User: The target is a nonstructural protein from Microviridae sp.: MKHQVLSVYDSKAKAFAQPFFTANREIALRAFAAAVNDRELLVGKFPQDYTLYLLGEFDDELGGINMLPQPENLGLAANFKTE
The starting nanobody, numbered sequentially along its chain, is: QVQLVESGGGLVQAGGSLRLSCAASGRTFSTYIMGWFRQAPGKERDIVAAIFSNGGSTYYADSVKGRFTISRDNAKNTVYLQMNSLKPEDTAVYYCNAETLDFSDYPSGKSWGQGTQVTVSS

The predicted pose of the binder on its target:
Amino acid sequence: MKHQVLSVYDSKAKAFAQPFFTANREIALRAFAAAVNDRELLVGKFPQDYTLYLLGEFDDELGGINMLPQPENLGLAANFKTE
Amino acid sequence: QVQLVESGGGLVQAGGSLRLSCAASGRTFSTYIMGWFRQAPGKERDIVAAIFSNGGSTYYADSVKGRFTISRDNAKNTVYLQMNSLKPEDTAVYYCNAETLDFSDYPSGKSWGQGTQVTVSS
């Protein structure tokens, strides 16, 4: 199985957060959008500072990580706000 | 995920000060966005202050700006809330919160402490 490798870029820290893994990119997009609109989470309080990126994939049969040539921008947190 | 233990609450006179502490377990403490929320009786839990993993960026609710200071000590896995010039409207249960930018397990990845009572008498 090939897991998607994602990270959130923090533009104030000028750094990517620890990467995380989902079965596909749509799971990550839905979770990020929901988190951005969650009043009990801080990511939505700073919607101009956080951007979701796809970095590559992890193959759990071979133990290999295949990185994209450069991170793929999946969207700024502000793009997911519903208010 | 991470276990959070708040302390430092209590009864204090208006104009007084308290310092809340939140001890976290876990090797990745430095990667969390740490925050304090509060819930007064009959109200929703609402954000008070946050400090980001870079240690330089902070957020304060308008109602506490200039009176409260959030800080973190990554070596001790602890976040602090210094509360000065306390007012009766600051009376609430204060909750420590740890938030990652890991959304693989949202919403079940959220972590909260048990809360500590702050009571400000007039």
How does it sit?

Model: The structures and outcomes here all come from computation, with no affinity measured. In CDR3, binder L101 and F103 lie against a hydrophobic patch around target V8, Y106 rests on the helix carrying target A34 and A35, and E99 hydrogen-bonds to the target backbone. Binder I33, F37, I47 and A50 surround target L42, while E44 and K110 form salt bridges with the target's D38–E40 stretch.

User: Binder S57, in CDR2, grazes target K12. Is S57→D predicted to be enhancing, neutral or detrimental for affinity?

Model: Enhancing, in the prediction, so this mutant becomes the parent, the best design so far. D57 still only grazes K12. Charge attraction may help, though the contacts show no clear cause.

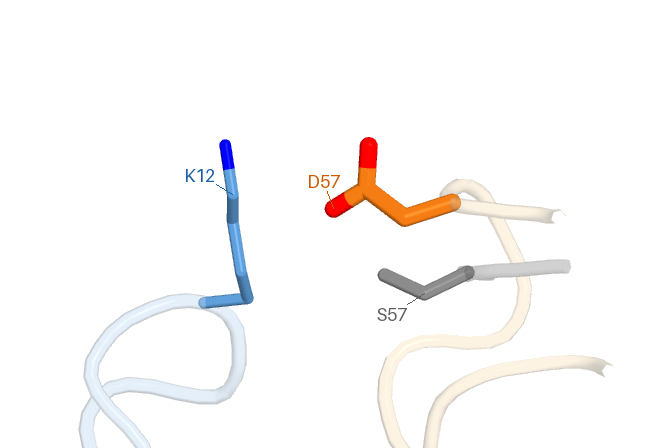
S57→D beside target K12, with the old side chain gray, the new one orange and target residues blue. In every panel, a dashed line is a polar contact in that particular model; the text goes by what most predictions agree on, which may be fewer bonds.

User: In CDR3, L101 touches target V8, A17, V43 and Y50, and F103 touches V8, F20, F32 and A35. Do L101→F and F103→R together raise, lower or preserve binding?

Model: They lower predicted binding sharply, and no reliable pose emerges. Extra bulk or a charge in this hydrophobic patch could be responsible; the pair can't tell us which.

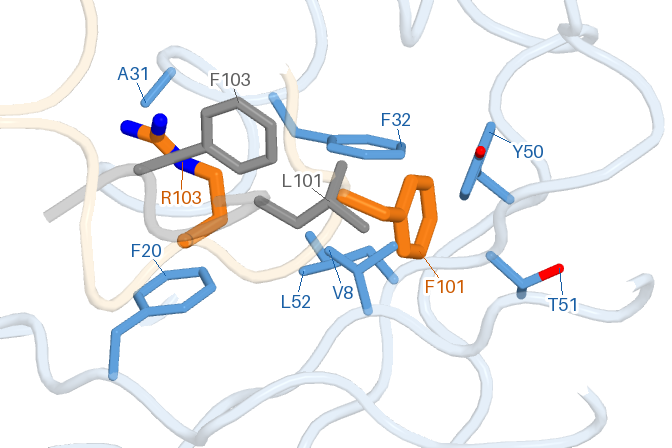
L101→F and F103→R overlaid on the parent's pose, near target V8, F20, F32 and Y50.

User: CDR3's Y106 lies against target A31, A34, A35, D38 and L41, hydrogen-bonding to D38. Does Y106→L improve on the parent?

Model: No, predicted binding declines steeply. L106 reaches only A31, and binder K110 loses its salt bridges. Small alanines probably leave a shallow surface that a broad ring covers better than a branched chain.

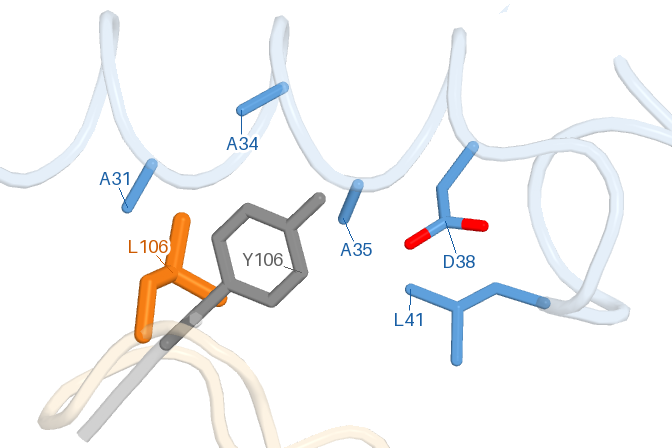
Y106→L with target A31, A34, A35, D38 and L41.

User: I33 in CDR1 contacts target L42 and Y50, and S104 in CDR3 contacts F20. Is I33→V with S104→F a gain in affinity?

Model: No, it greatly reduces computed affinity. The shorter V33 keeps L42 but loses Y50, while F104 merely brushes F20 and F21. Either swap could be the cause.

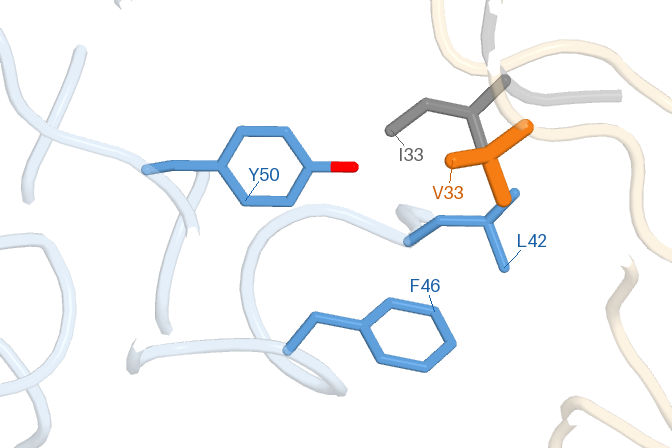
I33→V with target L42, F46 and Y50.

User: Back to Y106, on the target's alanines and D38. Might Y106→H bind more poorly?

Model: Yes, poorer binding is expected. H106 makes no lasting contact with the target. Its ring is smaller and more polar than tyrosine's, which likely suits those methyl groups less well.

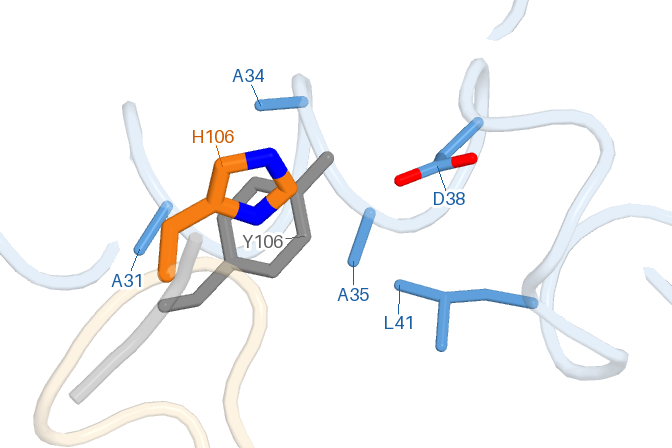
Y106→H with target A31, A34, A35, D38 and L41.

User: Would L101→V alone, at the contact with target V8, A17, V43 and Y50, bind weaker or stronger than the parent?

Model: Much weaker, the prediction says, and the binder finds no dependable placement. Valine is hydrophobic too, so leucine's reach and shape probably matter.

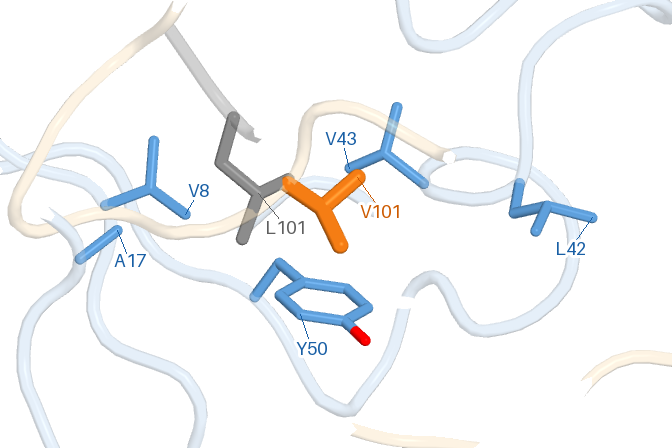
L101→V overlaid on the parent's pose, near target V8, A17, V43 and Y50.

User: In CDR2, S53 hydrogen-bonds to target D10, and N54 skims K12 and A13. How would you classify S53→R with N54→R?

Model: As enhancing predicted affinity, and both swaps carry forward. R53 forms a salt bridge with D10 and lies along A13 and A17, while R54 rests on A13. The charge pair is a plausible reason, but neither swap is tested alone.

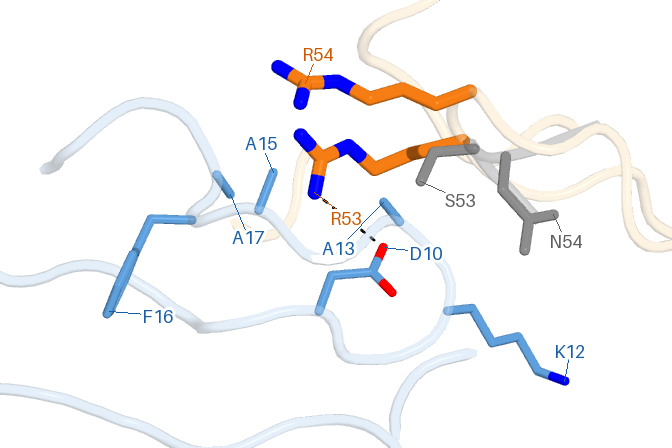
S53→R and N54→R with target D10, K12, A13, A15 and A17.

User: CDR3's K110 forms salt bridges with target D38 and E40. What does K110→S do to binding?

Model: It lowers modelled binding substantially. S110 hardly reaches target L41, the salt bridges disappear, and binder F37 and W112 lose contacts with E40. This parent seems to depend on lysine to hold that acidic loop.

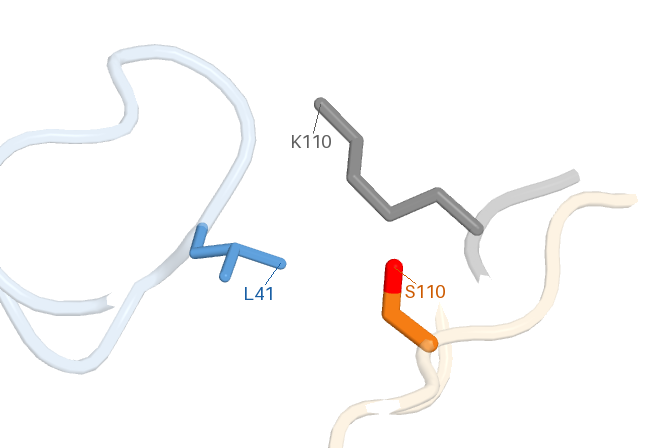
K110→S near target L41, with the parent laid onto the mutant's pose.

User: Its neighbor G109 has no stable target contact. Is binding improved with G109→V?

Model: No, predicted binding is on a par, and the parent stays. V109 meets target L41, but binder L101 leaves V43 and binder A50 leaves L42, so gains and losses may cancel.

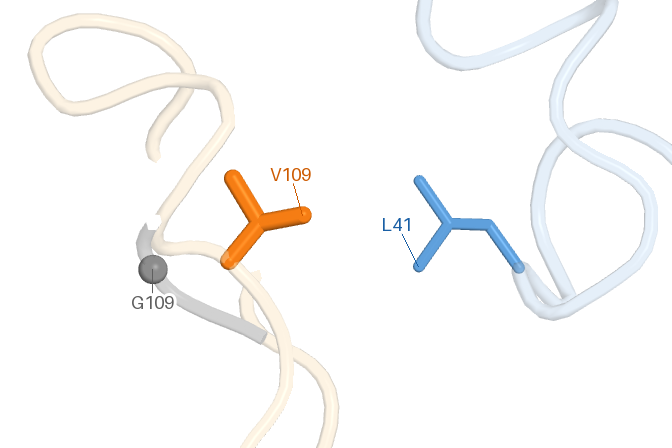
G109→V near target L41, with the parent laid onto the mutant's pose.

User: CDR3's E99 touches target L41 and L42 and hydrogen-bonds to the backbone of L42 and V43. Does E99→L gain affinity?

Model: No, computed affinity falls a long way. L99 keeps only the L42 contact, and binder I47 and A50 lose theirs. Despite the hydrophobic neighbors, the target backbone apparently needs a polar partner.

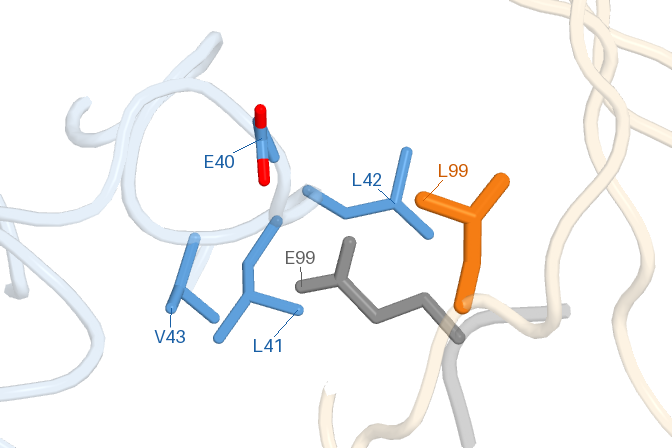
E99→L with target E40, L41, L42 and V43.

User: R53 pairs with target D10 and touches A13 and A17; S104 sits against F20. Should we expect poorer binding from R53→N with S104→L?

Model: Yes, far poorer binding is expected, with no trustworthy pose. Asparagine can't form the salt bridge, and leucine may crowd the space by F20, but their effects can't be separated.

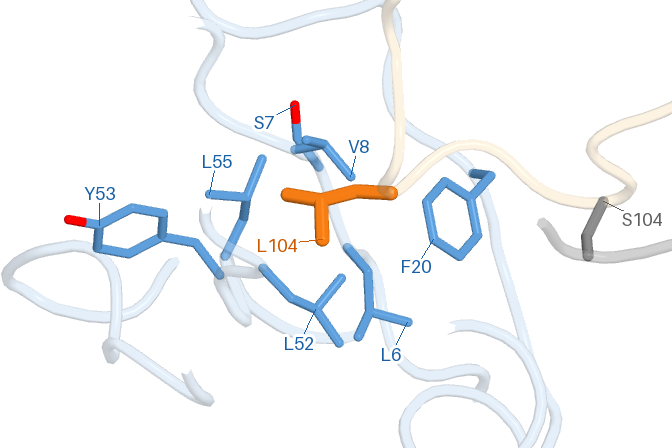
S104→L overlaid on the parent's pose, near target V8, F20, L52 and Y53.

User: With R53 on target D10 and E99 on the backbone of L42 and V43, would R53→W plus E99→F bind weaker or stronger?

Model: Weaker, most likely. In the model W53 has no persistent contact, and F99 touches only target L41. The salt bridge and backbone hydrogen bonds vanish together, so either loss may account for it.

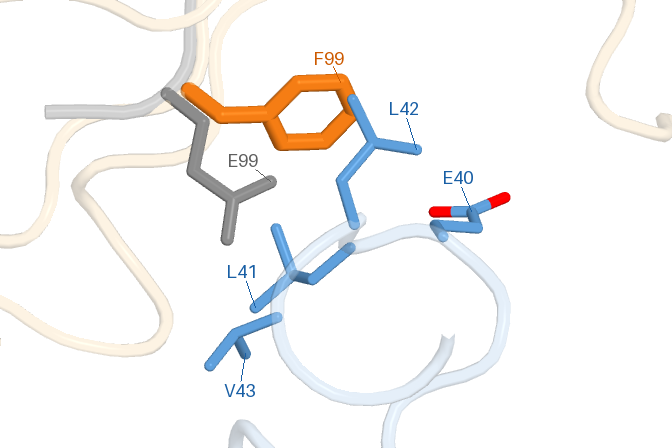
E99→F with target E40, L41, L42 and V43.

User: Take K110 again, paired with target D38 and E40. Is K110→Y enhancing, neutral or detrimental?

Model: Detrimental to predicted affinity. Y110 leans on target L41, which probably makes up only partly for the lost charge pairing.

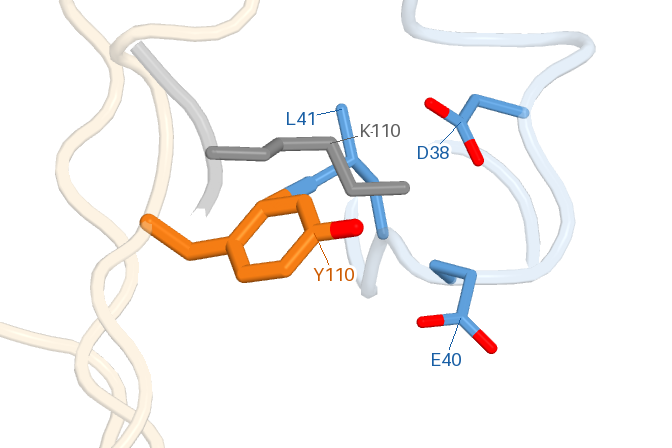
K110→Y near target D38, E40 and L41, with the parent laid onto the mutant's pose.

User: E99 binds the backbone of target L42 and V43, and K110 binds D38 and E40. Does E99→Q with K110→S raise, lower or preserve binding?

Model: It raises predicted binding, making this the parent. Q99 hydrogen-bonds to the backbone of target E40 and L42, S110 just brushes L41, and framework R45 gains a backbone hydrogen bond to target R39.

Since K110→S alone does badly on the same parent, Q99 appears to change what position 110 needs. Its amide can donate as well as accept hydrogen bonds, and removing E99's charge near an acidic loop may make lysine dispensable. E99→Q alone is untested.

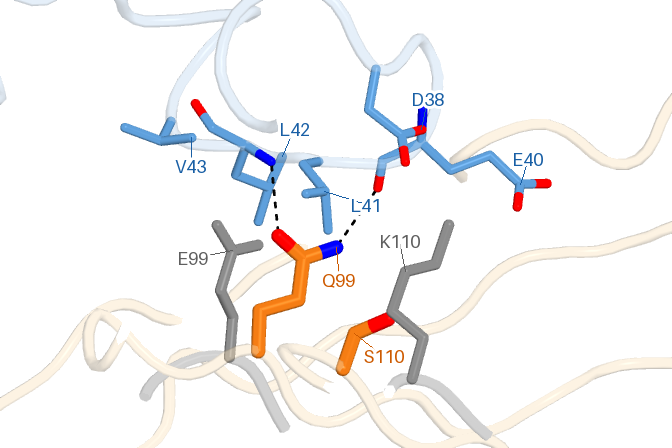
E99→Q and K110→S with target D38, E40, L41, L42 and V43.

User: G56 in CDR2 makes no regular contact, while Y106 touches target A34, A35 and L41 and hydrogen-bonds to D38. Does G56→L with Y106→F improve binding?

Model: No, modelled binding declines heavily. L56 finds no partner, and F106 covers A31, A34 and A35 without the hydrogen bond. The missing hydroxyl may matter, but so may replacing a flexible glycine, as nearby binder F52 and R53 each lose a contact.

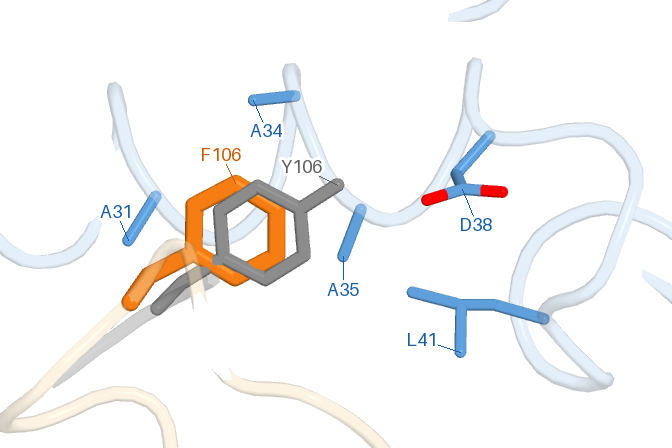
Y106→F with target A31, A34, A35, D38 and L41.

User: G109 still has no stable contact. Is G109→V a gain on the current parent?

Model: Yes, predicted affinity improves, and the swap is kept. V109 settles against target L41, while Y106 gives up L41 and its hydrogen bond to D38, so that bond appears optional. The same swap was neutral earlier; perhaps the valine contact counts for more with Q99 and S110 in place.

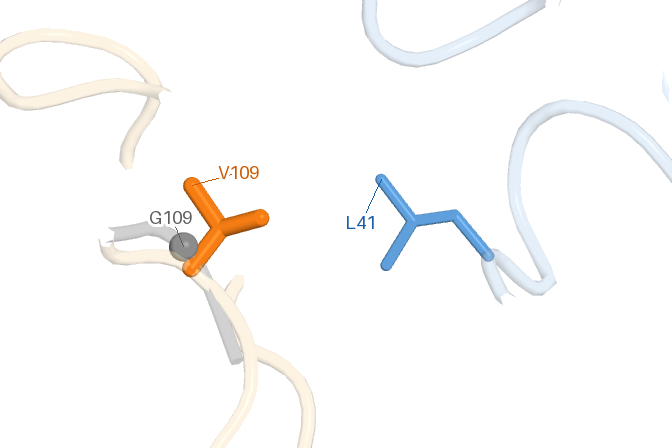
G109→V with target L41.

User: S104 rests against target F20. Might S104→V bind more poorly?

Model: Yes, much poorer binding is expected. V104 still touches F20, but binder F103 loses it and Y106 loses target A31. A larger hydrophobic side chain probably disturbs the loop, which also fits the paired mutants carrying F104 and L104.

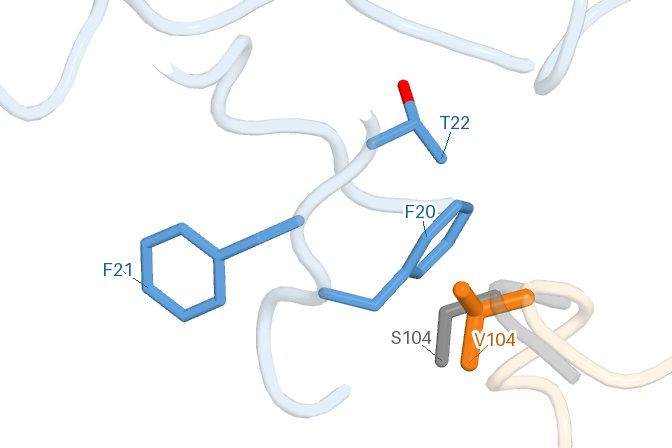
S104→V with target F20, F21 and T22.

User: F103 contacts target V8, F20, F32 and A35. Would F103→L be weaker or stronger?

Model: Weaker, according to the prediction. L103 keeps F20 and F32 but misses V8 and A35, suggesting that the full ring is needed to span the patch.

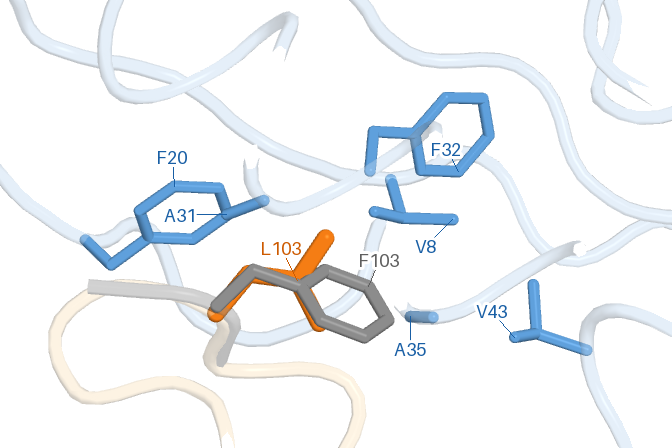
F103→L with target V8, F20, F32 and A35.

User: T31, in CDR1, touches target Q18. How would you classify T31→Y?

Model: Neutral for computed affinity, so the parent stays. Y31 touches the same Q18, and its ring seems to add nothing useful.

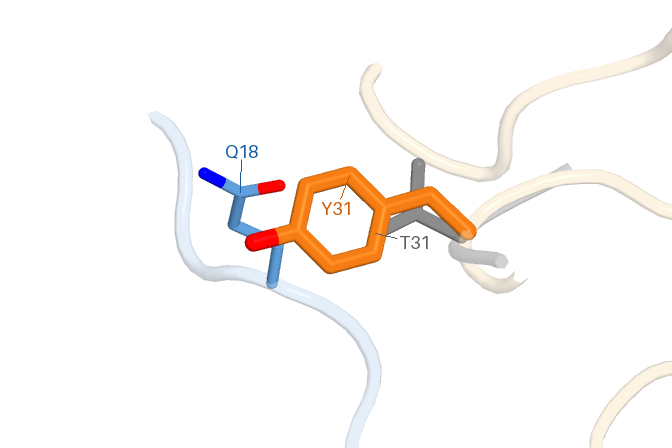
T31→Y with target Q18.

User: Which design comes out best, and what does this target want?

Model: The best carries S53→R, N54→R, S57→D, E99→Q, G109→V and K110→S. It has a confidently modelled interface and is predicted to bind far better than the start: QVQLVESGGGLVQAGGSLRLSCAASGRTFSTYIMGWFRQAPGKERDIVAAIFRRGGDTYYADSVKGRFTISRDNAKNTVYLQMNSLKPEDTAVYYCNAQTLDFSDYPSVSSWGQGTQVTVSS

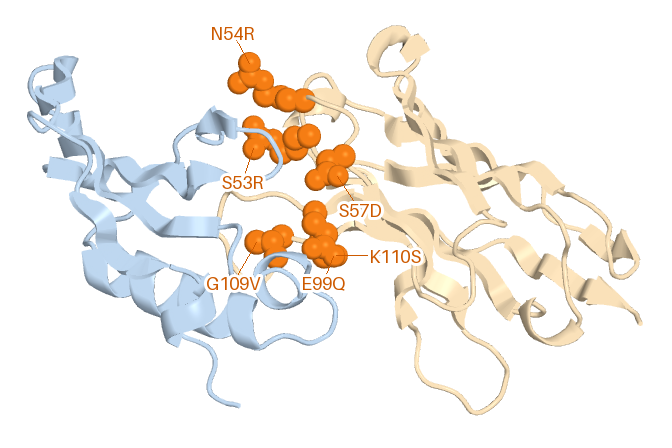
The final complex, with the target pale blue, the binder pale orange and the changed side chains as orange spheres.

The predictions favor a closely fitted CDR3: leucine at 101 against target V8, A17 and Y50, phenylalanine at 103 across V8, F20, F32 and A35, a small serine at 104, and tyrosine at 106 over the helix's alanines. Position 99 needs a polar group for the target backbone around L42. Glutamine serves there alongside S110, and V109 then helps by covering target L41.

They also favor complementary charges in CDR2, where the final model pairs R53 with target D10 and D57 with K12. Framework E44, R45 and D46 pair with target R39 and E40, though no swap tests them.

The changes to avoid are smaller side chains at 101, 103 or 106, hydrophobic bulk at 99 or 104, and removing K110 while E99 remains.